Interviewer: The target is pyruvate kinase from Dehalobacter, possibly just one domain: MNGVIDRFEGSVAVVEFDGNNRKNINLTDLPAGIKEGDIVVFNDGKWQLDQNQTARLKAEIDILARDVFE

The starting antibody Fv has heavy (HC) and light (LC) chains, each numbered sequentially: VH: QVQLVESGGGVVRPGRSLRLSCAASGFSFFGIIMNWVRQAPGKGLEWVAYINALFDSKYYRDSVKGRFTISRDDSKNTLYLQMNSLRTEDTAVYYCARFLDLFVIKRIGGKVSNVWGLGTTVTVSS VL: DIVMTQSPLSLSVTPGEPASISCRSSQSLVDSDGNNYLDWYLQKPGHSPQLLIYLGSKRASGVPDRFSGSGSGTEYTLKISRVEAEDVGVYYCMQTLQAPYTFGQGTKLEIK

The two are predicted to dock like this:
């Protein structure tokens, strides 16, 4: 199950899942040091940071932001 | 430049199959929601299906669920719609369209554009 | 499914005059982030649809500032401050809050 960190609200992160499904996940259940835009994966009862997918998403957003007028 | 080109439309009898293709250029599918939207002759727009590369997930309108399959081939940068068990009510122009995922929209520093192809025509008739 | 209802379904406007199109949804299109998940499209005769407004009020790239979107919740409005001949076509609202994405019936705009 993949999600992207959309924002933080107090002690929770609002995580976007597919289908515009958003859930609040306690920060204590997420990896330390997570930031907005990080992709997290639920594996074996734990949330983990997907560094490769996070880097891919950031790179794609940078490209789209450069070419927004196209 | 960003471009979408559909192909694979045609005239077929009810119960037959067609496979639509949508060749994309100027962007990769990652972080992108790719959609099929159709328009019956003289009618409005109707969303059919999407595939979200960020979450690796697919959604379909109820009337096509079980009959249509959306897929992508990232090596060819191509979106597909496999249409089985076609019915006369499936007759339409089929567009592929790039919609940005909401998270991506929020982080783009400029104005957003969605990209649509020119469409490919599917006619299902006896 | 979220039902989208447009009014009017047809509109005839004198060039240079304003136009207004309404869109109502069967449930709120506002998510907990405060955004309105409502887009407006124009389909010109013989063309594929083009995005005009996203997130209720933001103009898409290349869209003239005479187009504006407003509204929240279940009620949304597209306004054209001064209609031009190139604005002819069918306007659609579409919700992107949840799949299946759904369109309004369309509003045909013609020049009087």
């Amino acid at each position: 199950m993949n999600g992207v960190i959309d924002r933080f609200e107090g002690s929770v992160a609002v995580v976007e899942f597919d289908g515009n499904n958003r859930k609040n996940i306690n920060l204590t259940d997420l990896p330390a040091g997570i930031k907005e835009g990080d992709i997290v994966v639920f594996n074996d009862g734990k949330w983990q940071l997907d560094q490769n997918q996070t880097a891919r998403l950031k790179a794609e957003i940078d490209i789209l932001a450069r070419d927004v007028f196209e | 430049q960003v471009q979408l080109v559909e192909s694979g439309g045609g005239v077929v009898r009810p119960g037959r199959s067609l496979r639509l293709s949508c060749a994309a250029s100027g962007f990769s599918f990652f972080g992108i929601i790719m959609n099929w939207v159709r328009q019956a002759p003289g009618k409005g727009l109707e969303w059919v299906a999407y595939i979200n590369a960020l979450f690796d997930s697919k959604y379909y309108r109820d009337s096509v669920k079980g009959r249509f399959t959306i897929s992508r081939d990232d090596s060819k940068n191509t979106l597909y719609l496999q249409m089985n068990s076609l019915r006369t009510e499936d007759t339409a122009v089929y567009y592929c369209a790039r919609f940005l995922d909401l998270f991506v929209i929020k982080r783009i520093g400029g104005k957003v554009s969605n990209v649509w192809g020119l469409g490919t025509t599917v006619t299902v008739s006896s | 499914d979220i039902v989208m209802t447009q009014s009017p379904l047809s509109l005839s406007v004198t060039p240079g005059e304003p136009a207004s199109i309404s869109c109502r949804s069967s449930q709120s299109l506002v998510d907990s982030d405060g955004n309105n998940y409502l887009d407006w499209y124009l389909q010109k005769p013989g063309h594929s649809p083009q995005l005009l407004i996203y997130l209720g009020s933001k103009r898409a790239s290349g869209v003239p500032d005479r187009f504006s979107g407003s509204g929240s919740g279940t009620e949304y409005t597209l306004k054209i401050s001064r209609v031009e001949a190139e604005d002819v076509g069918v306007y659609y609202c579409m919700q992107t809050l949840q799949a299946p994405y759904t369109f309004g019936q369309g509003t045909k705009l013609e020049i009087k």

Designer: All structures and binding outcomes here are computed, not measured.

Interviewer: The first round makes HC Gly26→Phe, at a position without steady contact, plus HC Leu102→Phe and HC Lys111→Leu, whose old side chains graze target Arg22 and Val68 respectively. Would this beat the starting design?

Designer: Most likely, yes, so it becomes the template for further substitutions. HC Phe102 lies against target Asp6, Glu16 and Arg22, and HC Leu111 against Val68, while HC Phe26 stays unengaged. Fuller packing may explain the gain.

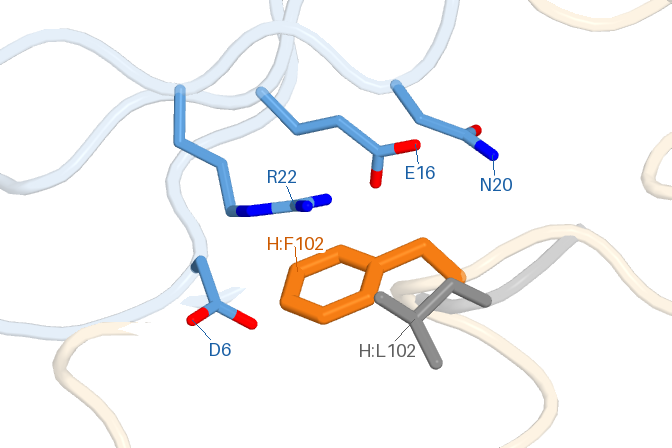
HC Leu102→Phe near target Asp6, Glu16 and Arg22, with the old side chain gray, the new orange and target residues blue. The close-ups each come from a single predicted structure, whose polar contacts are dashed; the text counts only contacts that most of the models share.

Interviewer: HC Phe30 rests on target Gln53, Arg56, Leu57 and Glu60, and HC Phe103 on target Val4, Asp6, Gly37, Leu57 and Ile61. Which way does binding move with HC Phe30→Val and HC Phe103→Met?

Designer: Sharply downward in the prediction, with no reliable pose. Losing both rings probably leaves the hydrophobic surface around target Leu57 poorly covered.

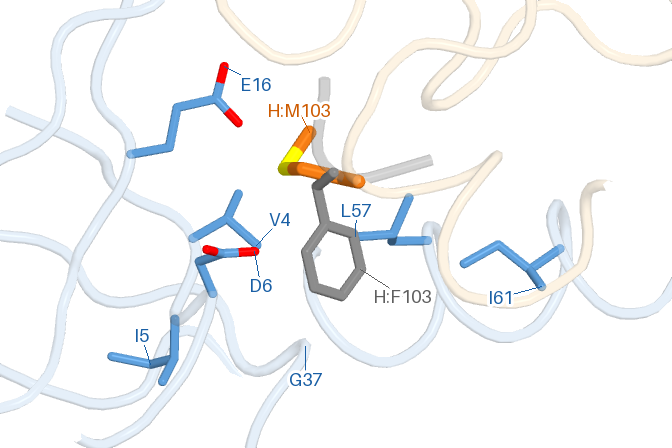
HC Phe103→Met near target Val4, Leu57 and Ile61.

Interviewer: HC Ile108 touches target Leu64 and Ala65, LC Asp31 salt-bridges target Arg7 and Arg22, and LC Asp33 sits by target Asp6 and Arg7. True or false: HC Ile108→Pro, LC Asp31→Pro and LC Asp33→Lys would favor binding.

Designer: False; predicted binding is far worse, and the pose uncertain. Prolines may distort the loops, while lysine brings positive charge toward the target's arginines.

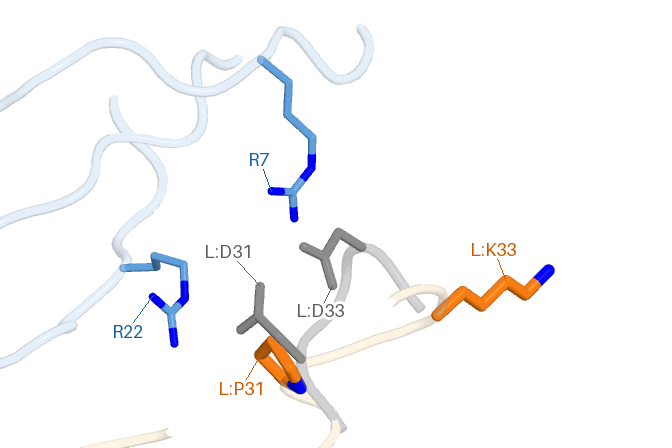
LC Asp31→Pro and LC Asp33→Lys, laid onto the earlier pose, near target Arg7 and Arg22.

Interviewer: Evaluate HC Tyr50→Trp, HC Leu54→Arg and HC Ile108→Leu. The tyrosine skims target Gly19 and Asn20, the leucine meets Leu57, and the isoleucine Leu64 and Ala65.

Designer: Predicted affinity decreases steeply. The new contacts are unresolved, but placing a charge against hydrophobic target Leu57 could be costly.

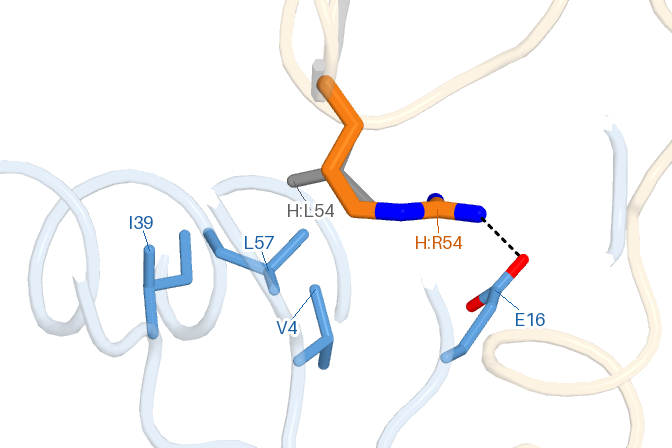
HC Leu54→Arg near target Ile39 and Leu57.

Interviewer: HC Ser57 touches target Asp18, while HC Arg98 has no lasting contact. Do HC Ser57→Asn and HC Arg98→Phe push affinity up or down?

Designer: Far down, as modelled, without a dependable structure. Asparagine may crowd target Asp18, or HC Arg98 may support its loop.

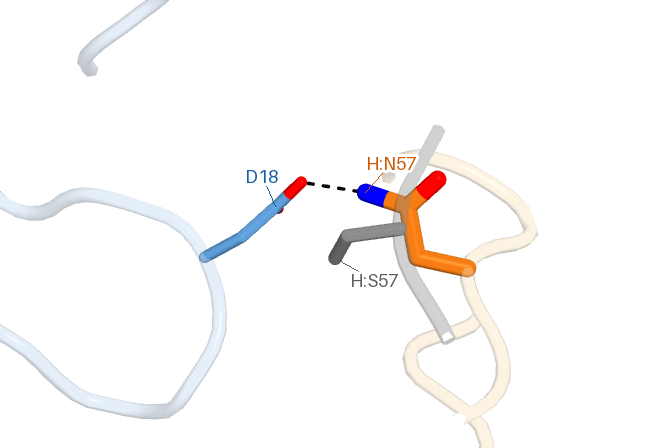
HC Ser57→Asn beside target Asp18.

Interviewer: HC Phe55 covers target Asn2, Gly3 and Glu16 through Asp18, HC Leu100 brushes target Leu64, and LC Ser32 hydrogen-bonds target Arg7. Would HC Phe55→Ser, HC Leu100→Trp and LC Ser32→Arg beat the template?

Designer: Probably not; they are predicted to fall far short, with no settled pose. Serine presumably forfeits the ring's broad packing, and arginine could repel target Arg7.

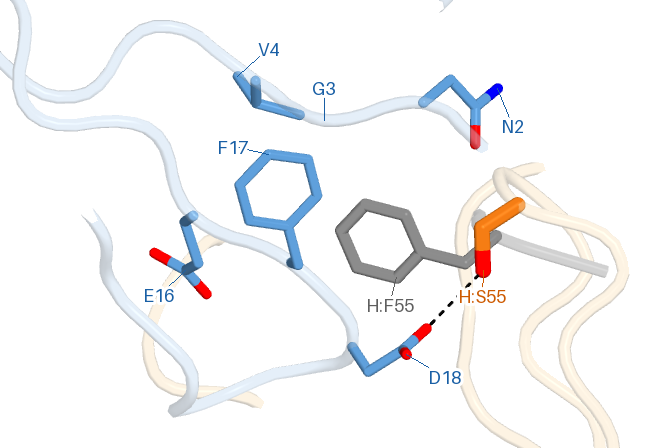
HC Phe55→Ser near target Asn2, Gly3, Glu16, Phe17 and Asp18.

Interviewer: HC Leu54→Trp and LC Ser32→His replace partners of target Leu57 and Arg7 respectively. In which direction does binding change?

Designer: Downward: computed binding deteriorates greatly. No trustworthy pose emerges, though either larger side chain might overfill its site.

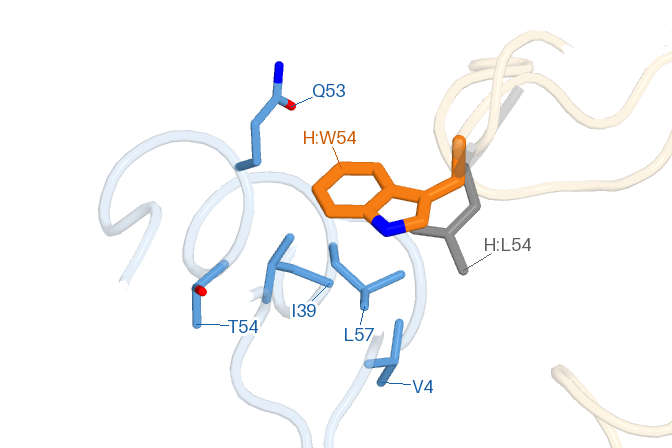
HC Leu54→Trp near target Ile39, Gln53 and Leu57.

Interviewer: HC Tyr50 grazes target Gly19 and Asn20, and LC Tyr101 hydrogen-bonds that Asn20. True or false: HC Tyr50→Phe with LC Tyr101→Phe favors binding.

Designer: False; the prediction strongly disfavors it and leaves the placement unclear. Only the hydroxyls are removed, suggesting that at least one matters.

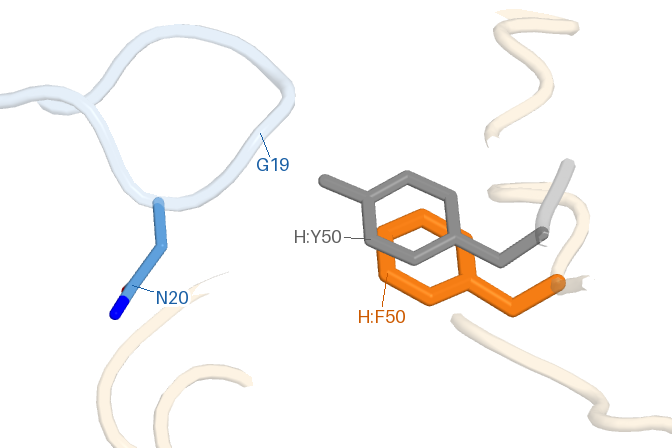
HC Tyr50→Phe near target Gly19 and Asn20.

Interviewer: HC Ser28 hydrogen-bonds target Glu60, and HC Val112 leans on target Leu64 and Val68. How do HC Ser28→Thr and HC Val112→Pro affect affinity?

Designer: Expected affinity decreases sharply, with no credible pose. Threonine keeps a hydroxyl, so I suspect proline's backbone constraint, though neither change is isolated.

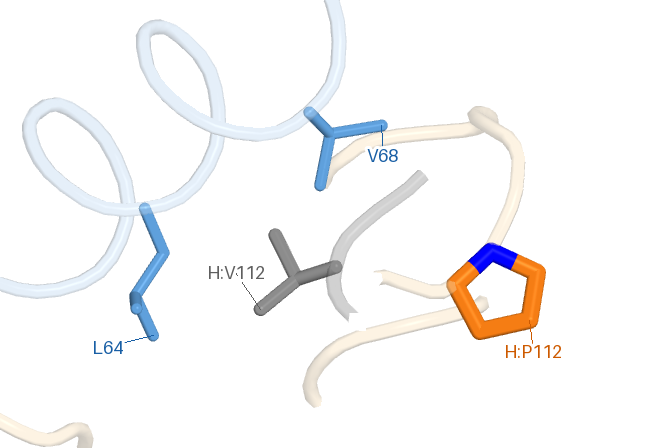
HC Val112→Pro near target Leu64 and Val68.

Interviewer: HC Leu111 also touches target Val68. Would you expect HC Leu111→Lys with HC Val112→Ile to push affinity up or down?

Designer: Neither direction, by prediction, so the template stays. HC Lys111 lies along target Val68 and Phe69, and HC Ile112 keeps Leu64 and Val68. Lysine's hydrocarbon stem apparently can stand in for leucine.

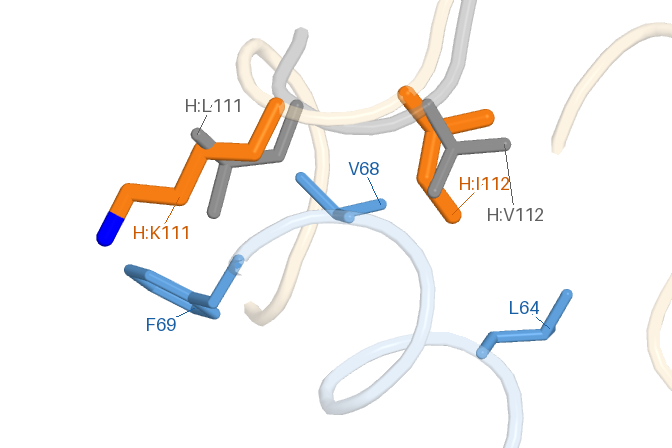
HC Leu111→Lys and HC Val112→Ile near target Leu64, Val68 and Phe69.

Interviewer: HC Tyr50→Met replaces the ring skimming target Gly19 and Asn20, and LC Asp33→Gln the acid beside target Asp6 and Arg7. Would this outdo the template?

Designer: Probably not; they are predicted to be about even, and the template stands. HC Met50 makes no stable contact, and LC Gln33 only brushes target Arg7, Val14 and Arg22. Less repulsion from target Asp6 may offset lost attraction to Arg7.

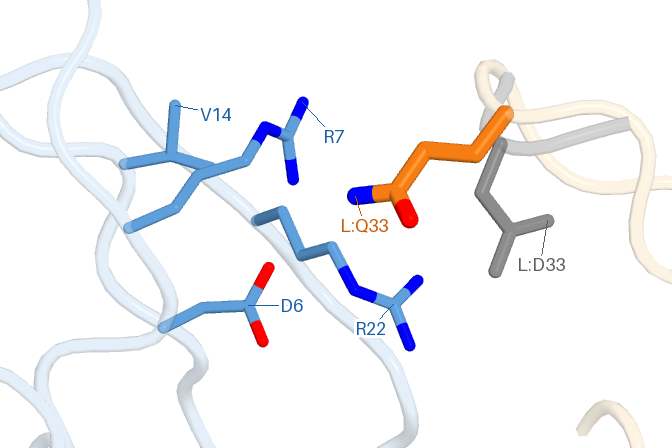
LC Asp33→Gln near target Asp6, Arg7 and Arg22, with the old binder laid onto the new pose.

Interviewer: HC Phe103 sits in the target's Val4, Leu57 and Ile61 patch, and HC Val112 on its Leu64 and Val68. Which way does binding go with HC Phe103→His and HC Val112→Met?

Designer: Steeply downward, as computed, with the geometry undetermined. A smaller, more polar ring probably suits that greasy patch poorly, though methionine could contribute.

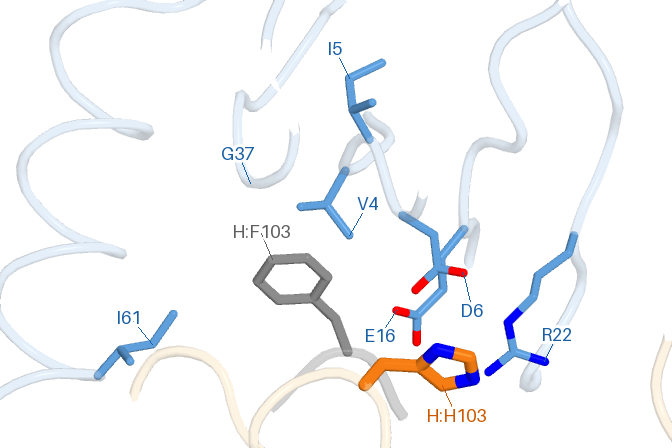
HC Phe103→His near target Val4, Gly37 and Ile61.

Interviewer: LC Asp31 pairs with target Arg7 and Arg22, and the LC Leu97 backbone hydrogen-bonds that Arg22. True or false: LC Asp31→Glu with LC Leu97→Asp favors binding.

Designer: False; predicted binding weakens. LC Glu31 keeps only the salt bridge to target Arg22, while LC Asp97 loses the backbone bond and just grazes target Asn20. The longer acid may fit less well between the arginines.

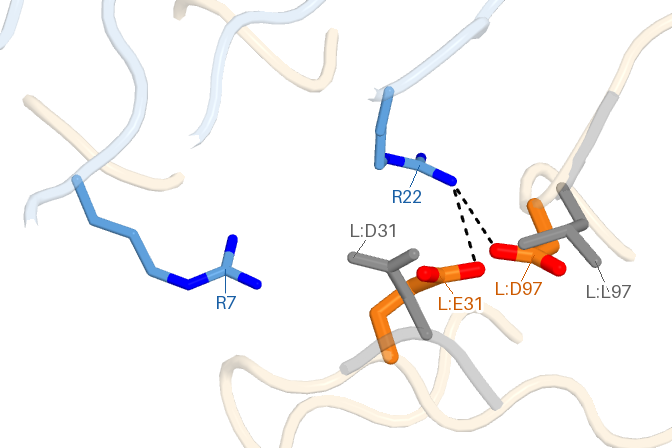
LC Asp31→Glu and LC Leu97→Asp with target Arg7 and Arg22.

Interviewer: Evaluate HC Ile32→Ser with LC Tyr37→Phe. Neither old residue consistently touches the target in the template.

Designer: Predicted affinity increases greatly, making this the template. LC Phe37 settles against target Asn20, while HC Ser32 remains unengaged. Elsewhere, HC Ser57 gains a hydrogen bond to target Asp18 and HC Lys106 a salt bridge to target Glu16, though HC Tyr59 loses its packing. The interface may be resettling, but these contacts don't fully explain so large a gain.

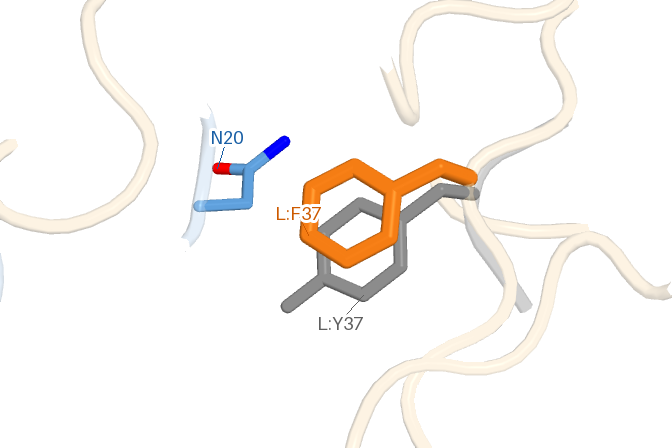
LC Tyr37→Phe beside target Asn20, with the old binder laid onto the new pose.

Interviewer: HC Gly31 has no steady partner, HC Ile108 meets target Leu64 and Ala65, and the LC Leu97 backbone now bonds target Asn20. Up or down for HC Gly31→Ser, HC Ile108→Val and LC Leu97→Tyr?

Designer: Down, in the prediction. HC Ser31 hydrogen-bonds target Glu60, but HC Val108 no longer reaches target Ala65, and LC Tyr97 loses the backbone bond. Those losses seem to outweigh the gain.

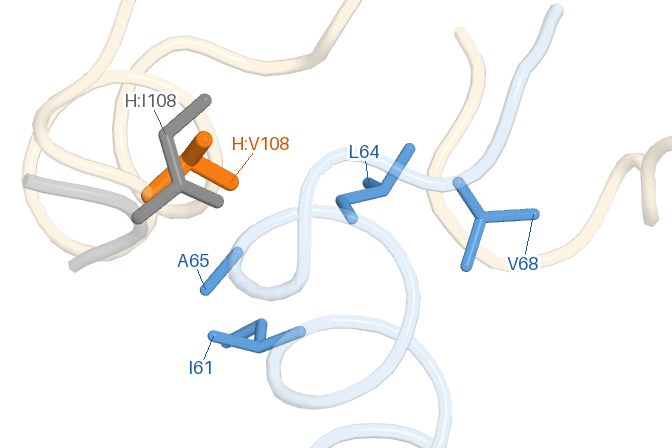
HC Ile108→Val near target Leu64 and Ala65.

Interviewer: HC Phe30 now touches target Ile39, Gln53, Arg56 and Leu57, and HC Phe103 target Val4, Gly37 and Leu57. Would HC Phe30→Ile with HC Phe103→Tyr beat the template?

Designer: Most likely, yes; the predicted gain makes it the new template. HC Ile30 rests on target Arg56, Leu57 and Glu60. HC Tyr103 keeps the ring's contacts, adds target Ile61 and hydrogen-bonds the Gly37 backbone. Unlike the earlier valine and methionine, this pair plausibly preserves enough bulk while adding a polar anchor.

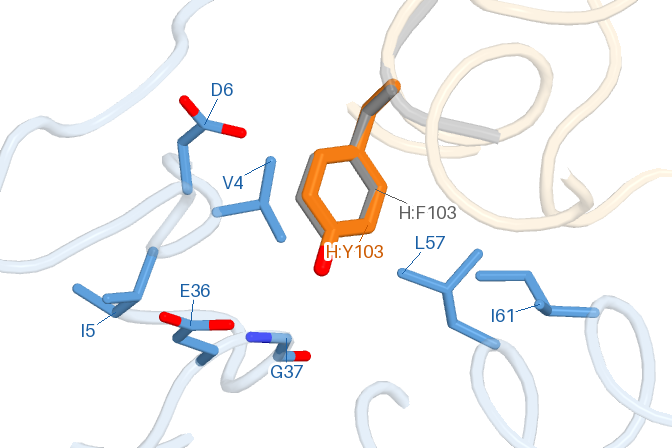
HC Phe103→Tyr near target Val4, Gly37, Leu57 and Ile61.

Interviewer: HC Leu100 grazes target Leu64, and HC Gly110 target Val68 through Glu70. Where does binding move with HC Leu100→Tyr and HC Gly110→Ile?

Designer: Downward, as modelled. HC Tyr100 presses on target Leu64, but HC Ile110 finds no steady partner. The loop may need glycine's flexibility.

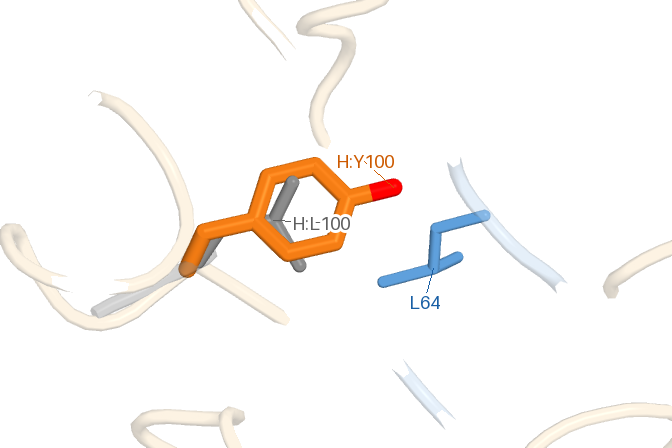
HC Leu100→Tyr beside target Leu64.

Interviewer: Which design comes out best?

Designer: The round sixteen template, predicted to bind far better than the start. It carries HC Gly26→Phe, Phe30→Ile, Ile32→Ser, Leu102→Phe, Phe103→Tyr and Lys111→Leu, plus LC Tyr37→Phe: VH: QVQLVESGGGVVRPGRSLRLSCAASFFSFIGSIMNWVRQAPGKGLEWVAYINALFDSKYYRDSVKGRFTISRDDSKNTLYLQMNSLRTEDTAVYYCARFLDFYVIKRIGGLVSNVWGLGTTVTVSS VL: DIVMTQSPLSLSVTPGEPASISCRSSQSLVDSDGNNFLDWYLQKPGHSPQLLIYLGSKRASGVPDRFSGSGSGTEYTLKISRVEAEDVGVYYCMQTLQAPYTFGQGTKLEIK

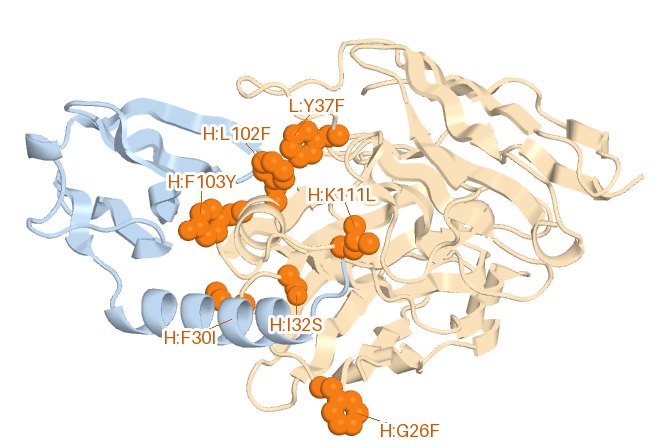
The final complex, target pale blue and binder pale orange, with side chains that differ from the start as orange spheres.

Interviewer: What does this target want from a binder?

Designer: The predictions favor hydrophobic cover along the target's helical face from Leu57 to Ala65, supplied by HC Ile30, Leu54, Val104 and Ile108. They favor aromatic rings too: HC Phe55 over the target's strands, and HC Tyr103 packing while bonding target Gly37.

Polar partners surround that core. HC Ser28 meets target Glu60, HC Tyr50, Asn52 and Ser57 meet target Asp18, and LC Phe37 and the LC Thr96 and Leu97 backbones hold target Asn20. Acidic LC Asp31 and Asp33 face the target's Arg7 and Arg22 pair, while basic HC Lys106 and Arg107 face its Asp6, Glu16 and Glu36.

Because substitutions come in groups, individual blame is uncertain. Still, the predictions disfavor variants with prolines in contact loops, bulky or charged replacements for HC Leu54 or LC Ser32, or smaller side chains at HC positions 55, 103 and 108.